Substitutions in a nanobody modelled against ribosomal protein bL17

Target, large ribosomal subunit protein bL17: MRHRCKVPQLGLPADQRKALLRSLATQLILHGQITTTLAKAKAVRAEVDHIITLAKDGSLSARRQAMGYIYDKQLVHALFEGAQARYGNRNGGYTRVVRTLRRRGDNAPMAIIELM

Starting nanobody (VHH): QVQLQESGGGLVQPGGSLRLSCAASGFTFSDYSMYWVRQAPEKGLEWVSTIYKNGDWTYYKDSVKGRFTVSRDNAKNTLYLQMNSLKPEDAAQYYCARHFIVEGEFTYRGQGTQVTVSS

The site comprised a target helix ending in Leu30 and His31, the following strand from Gln33 to Thr37, and neighbouring surfaces around Leu75, Arg86 and Glu114. The binder met it with all three complementarity-determining regions (CDRs) and part of its framework. Residues are numbered sequentially along each chain, not by an antibody scheme. All structures and binding effects were computed rather than measured.

The first step combined Ser33Arg in CDR1 with Lys53Arg in CDR2. The serine had hydrogen-bonded to target His31 and Gln33, and the lysine had formed a salt bridge with target Glu114. With both substitutions, predicted binding weakened sharply. No reliable complex emerged, possibly because arginine was too bulky at one or both positions.

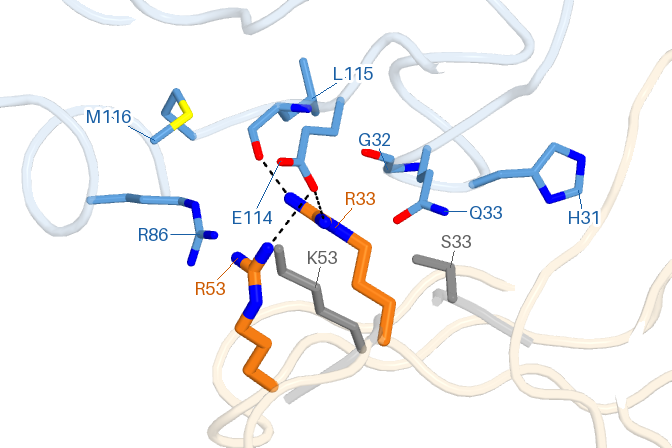
Ser33Arg and Lys53Arg, with old side chains in gray, new ones in orange, and target residues including His31, Gln33 and Glu114 in blue. Here and below, any dashes link polar atoms that lie close in one sampled model; the discussion ignores those that don't recur across predictions.

Tyr52Glu replaced a CDR2 residue that hydrogen-bonded to the target's Ile29 backbone and lay against its His31, Gly32, Arg86 and Leu115. The modelled binder held the target far less firmly and could not be placed with confidence. A carboxylate probably could not replace the ring's broad packing surface.

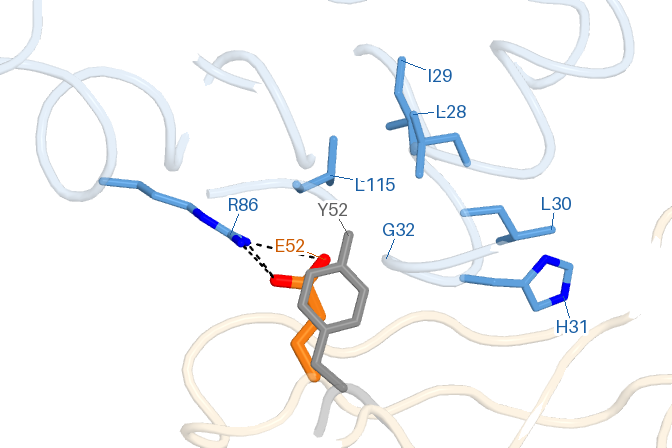
Tyr52Glu with target Ile29, His31, Arg86 and Leu115.

Thr50His and Tyr59Met came together in CDR2. The threonine had hydrogen-bonded to target His31, while the tyrosine touched target Leu30 and Leu75 and bonded to Asp72. Relative to the current lead, still the starting design, the pair was predicted to strongly disfavor complex formation. The binding geometry was uncertain, and neither substitution could be blamed alone.

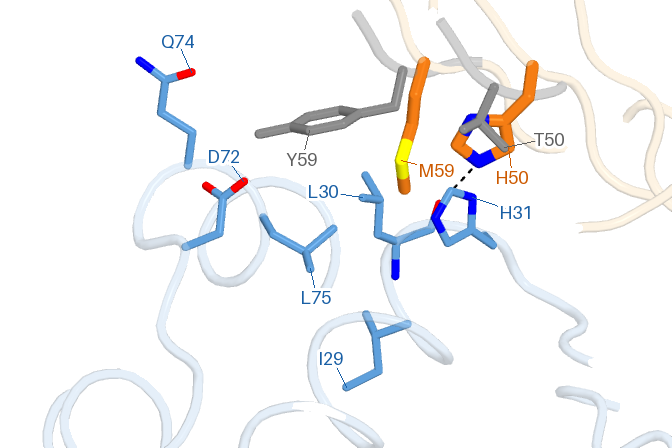
Thr50His and Tyr59Met with target His31, Asp72 and Leu75.

In CDR3, Ile101Asp changed a residue without a stable target contact, and Val102Thr one that rested on target Leu24 and Thr36. Predicted binding was better, and this variant became the current lead. The aspartate touched target Thr35, while the threonine packed against target Leu24 and Ile34 and hydrogen-bonded to Thr36 and the Thr35 backbone. Binder Glu103 also bonded to target Thr36. Closer pairing with the strand may explain the joint gain.

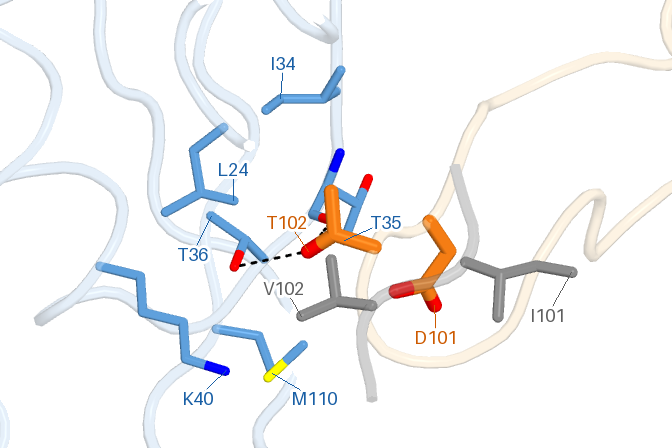
Ile101Asp and Val102Thr with target Leu24, Thr35 and Thr36.

Phe100Ile removed a CDR3 ring lying against target Gln27 and His31, at a position whose backbone bonded to target Thr35. With isoleucine, computed binding weakened. Of those contacts only His31 remained, and binder Asp101 left target Thr35, suggesting a less well seated loop.

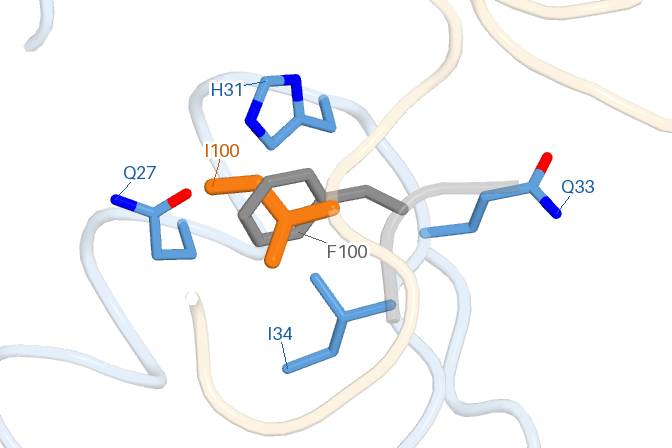
Phe100Ile with target Gln27, His31 and Ile34.

Trp57Tyr altered the CDR2 residue covering target Ala78 and Leu79. The binder was predicted to hold the target about as firmly, and tryptophan was retained. Tyrosine touched target Leu79, Gly82 and Arg86, apparently trading one patch for a comparable one.

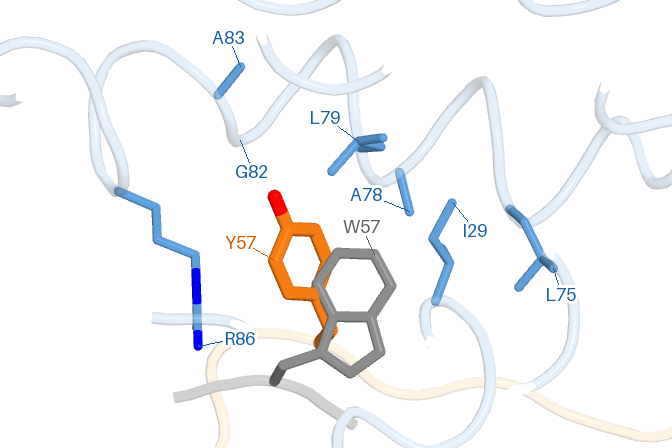
Trp57Tyr with target Ala78, Leu79, Gly82 and Arg86.

Thr102Ala trimmed the binder side chain that contacted target Leu24, Ile34, Thr35 and Thr36. In the model, it seemed to favor complex formation, and it was carried forward. Alanine kept only the backbone hydrogen bond to target Thr35. The threonine hydroxyl thus appeared dispensable, although the contacts did not explain the gain.

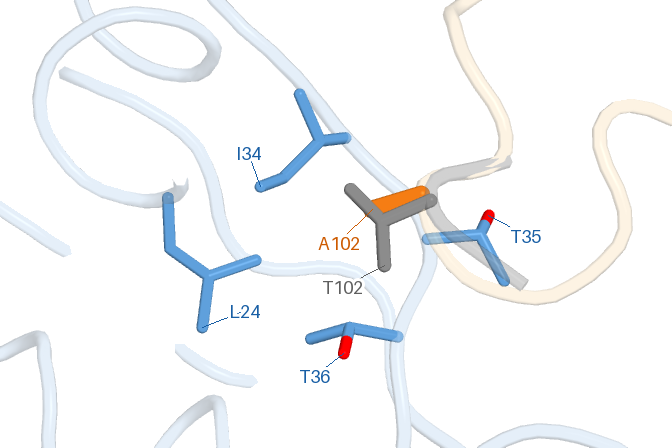
Thr102Ala with target Leu24, Ile34, Thr35 and Thr36.

Phe100Ala removed the binder ring, which now met target Gln27, His31 and Ile34. Predicted binding was far worse than that of the current lead. Alanine only grazed target Thr35, and binder Thr50 and Tyr52 each lost an interaction with target His31. A new bond from binder Asp62 to target Gln74 apparently could not offset the lost packing.

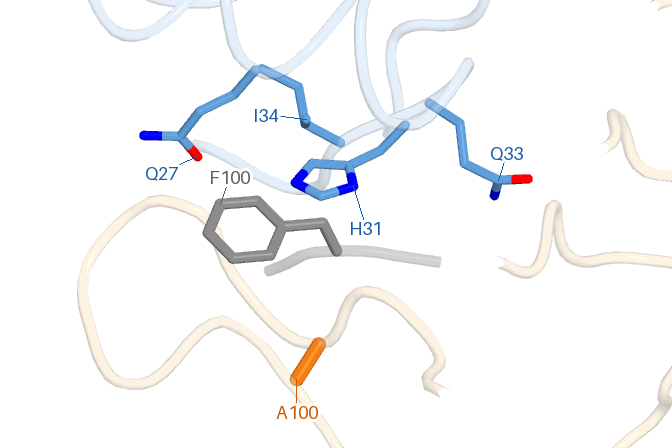
Phe100Ala with target Gln27, His31 and Ile34.

Lys53Tyr replaced the binder lysine that paired with target Glu114 but also sat near the like-charged target Arg96. With tyrosine, computed binding fell steeply. The ring made only marginal contact with target Gln33, Glu114 and Leu115, suggesting that the salt bridge had outweighed any repulsion.

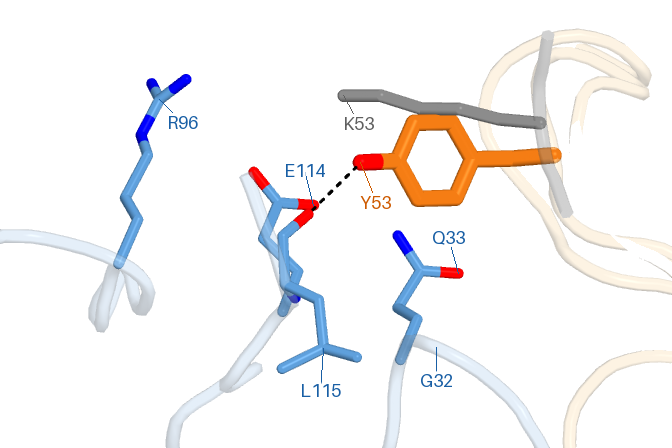
Lys53Tyr with target Arg96, Glu114 and Leu115.

Phe100Ile was then tested in the binder carrying Ala102, again replacing the ring against target Gln27, His31 and Ile34. The modelled binder held the target less firmly. Isoleucine kept the target His31 contact and Thr35 backbone bond, but binder His99 and Glu103 lost contacts along the strand, so the disturbance probably spread through CDR3.

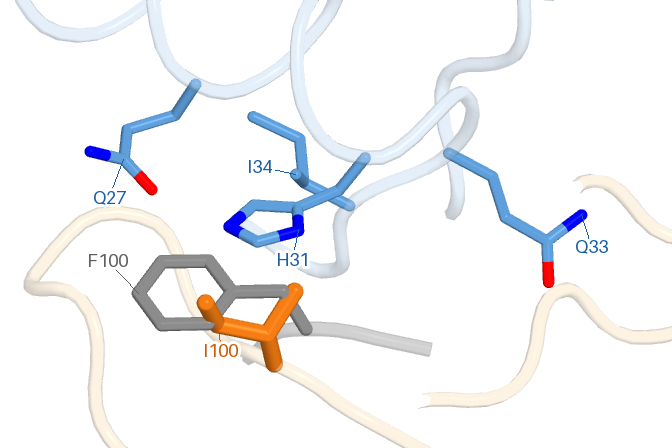
Phe100Ile with target Gln27, His31, Gln33 and Ile34.

Asp56Thr changed the CDR2 residue that formed a salt bridge with target Arg86. Relative to the current lead, it was predicted to strongly disfavor complex formation. Threonine scarcely reached the arginine, and binder Tyr52 lost its packing against target His31. Loss of the charge pair was the likely cause.

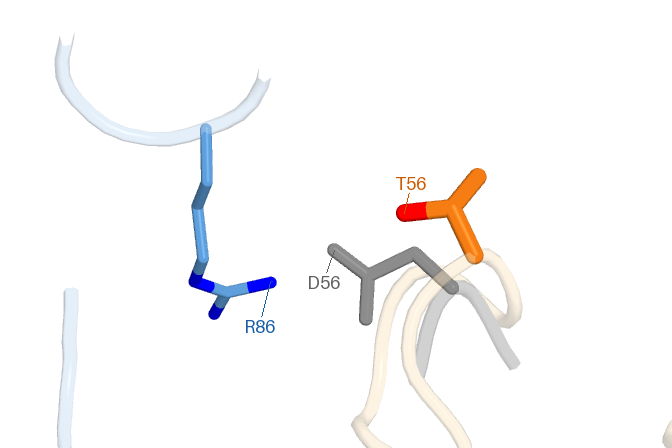
Asp56Thr with target Arg86.

Asp56Ser put a smaller hydroxyl side chain in place of the same partner of target Arg86. Computed binding was worse than that of the current lead. Serine also lacked the charge and made little contact, though the contacts did not show why it cost less than threonine.

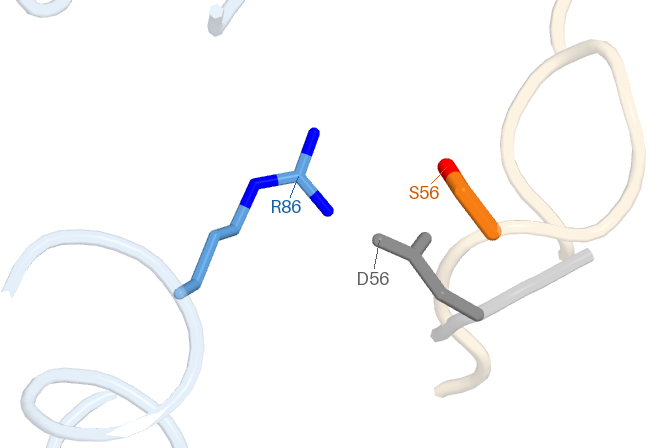
Asp56Ser with target Arg86.

Asp56Phe exchanged that salt-bridging aspartate for an aromatic residue. With this substitution, predicted binding weakened greatly. The ring did lie against target Arg86, which suggested that contact alone could not replace an opposite charge.

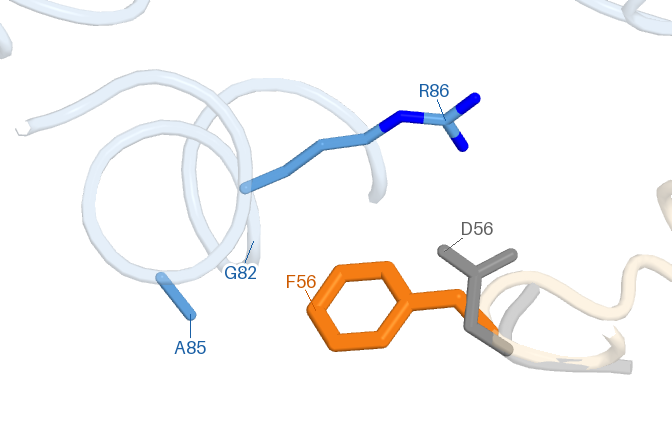
Asp56Phe with target Gly82, Ala85 and Arg86.

The next step paired Ser33Arg with Tyr59Asn. The binder serine had bonded to target His31 and Gln33, and the tyrosine had engaged target Leu30, Asp72, Gln74 and Leu75. The binder was predicted to hold the target far less firmly, with no dependable placement. Crowding by arginine, loss of the tyrosine ring, or both could have been responsible.

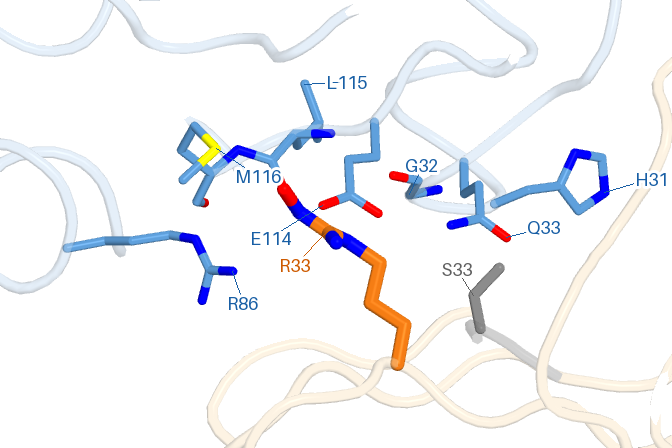
Ser33Arg with target His31, Gly32 and Gln33.

Phe100Ser put a small polar residue where the binder ring met target Gln27, His31 and Ile34. In the model, it strongly disfavored complex formation. Serine merely brushed target Thr35, and binder Thr50, His99 and Glu103 each lost an interaction. As with alanine, too little side chain probably remained to reach target His31.

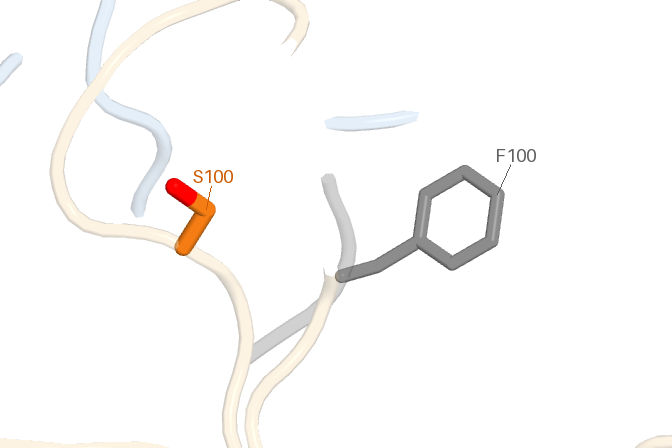
Phe100Ser, with the old binder superimposed on the new pose.

Asp56Gly removed the binder side chain paired with target Arg86 altogether. Predicted binding was far worse than that of the current lead. Glycine hardly contacted the arginine, again consistent with a need for negative charge here.

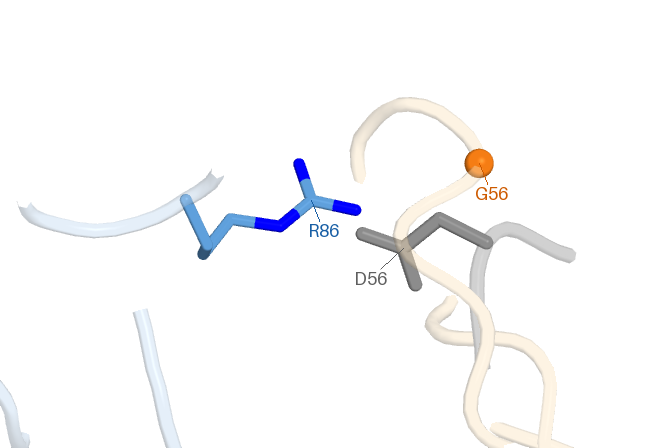
Asp56Gly with target Arg86.

Phe100Val substituted a short branched residue for the binder ring against target Gln27, His31 and Ile34. With valine, computed binding held roughly steady, and phenylalanine was retained. Valine kept the target His31 contact and Thr35 backbone bond. Binder His99 lost its strand contacts, but binder Tyr35 gained hydrogen bonds to the target backbone and binder Phe106 reached target His31. These gains may have compensated, though why isoleucine did not behave likewise was unclear.

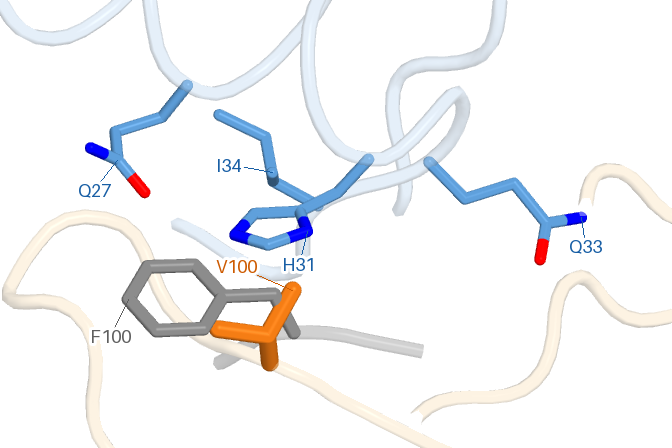
Phe100Val with target Gln27, His31 and Ile34.

His99Asn changed a CDR3 residue that touched target Gln33 and Ile34 and hydrogen-bonded to Thr35. The modelled binder held the target more firmly and became the current lead. Asparagine kept the bond to target Thr35 and added bonds to both the backbone and side chain of Gln33. Its compact amide, both a donor and an acceptor, probably suited this polar stretch of strand.

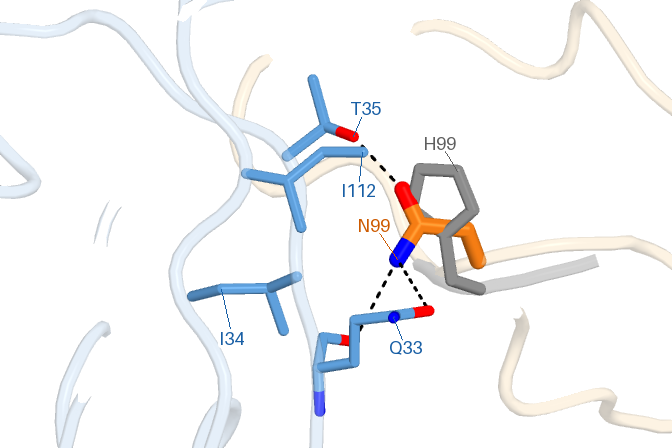
His99Asn with target Gln33, Ile34 and Thr35.

Phe100Pro replaced the neighbouring binder ring, still against target Gln27, His31 and Ile34. Relative to the current lead, it was predicted to strongly disfavor complex formation. Proline kept the same two contacts as valine, and binder Tyr35 and Trp57 gained others, but binder Tyr59 lost target Asp72 and Gln74. Its constrained backbone may have shifted the binder on the site.

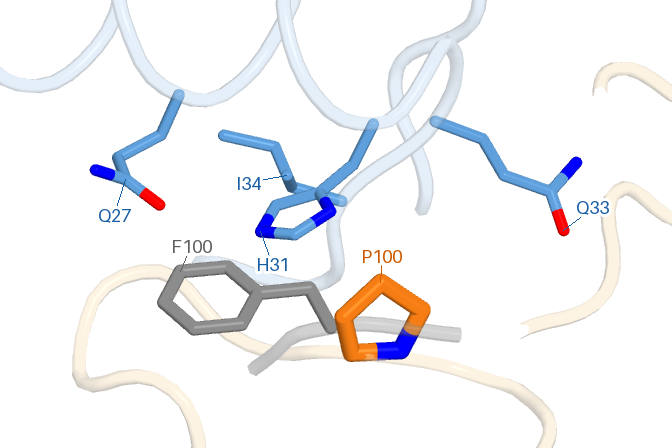
Phe100Pro with target Gln27, His31 and Ile34.

The best design overall differed from the start by His99Asn, Ile101Asp and Val102Ala, and its predicted binding was far better, with a confidently modelled interface.

Final nanobody: QVQLQESGGGLVQPGGSLRLSCAASGFTFSDYSMYWVRQAPEKGLEWVSTIYKNGDWTYYKDSVKGRFTVSRDNAKNTLYLQMNSLKPEDAAQYYCARNFDAEGEFTYRGQGTQVTVSS

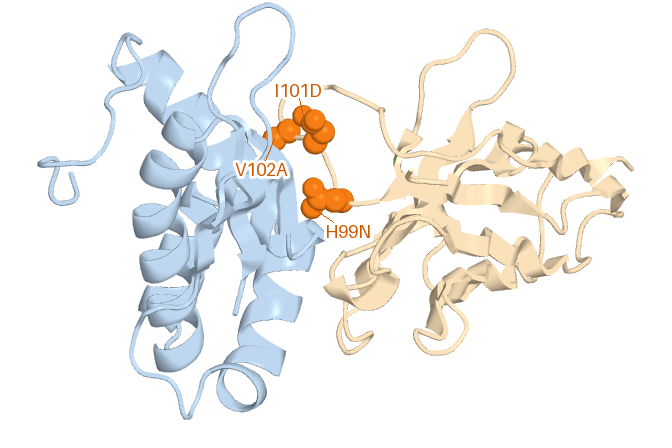
The whole final complex, with the target in pale blue, the binder in pale orange and side chains that differ from the start as orange spheres.

Overall, the predictions favor a CDR3 that hydrogen-bonds along the target strand from Gln33 to Thr36. This means a compact amide at binder position 99, alanine at 102, and backbone bonds from 100 and 102 to target Thr35. Binder Asp101 fits this arrangement but was never tested alone, and binder Glu103 adds salt bridges to target Lys40 and Arg103. Binder position 100 calls for a hydrophobic side chain that reaches target His31: phenylalanine or valine, in preference to isoleucine and especially to alanine, serine or proline.

In CDR2, the predictions favor binder Lys53 opposite target Glu114, binder Asp56 opposite target Arg86, tyrosine at 52, and either tryptophan or tyrosine at 57. They argue against neutralizing either charge or placing glutamate at 52. They also support keeping binder Ser33, Thr50 and Tyr59 around the end of the target helix, with less certainty because those residues were changed only in pairs.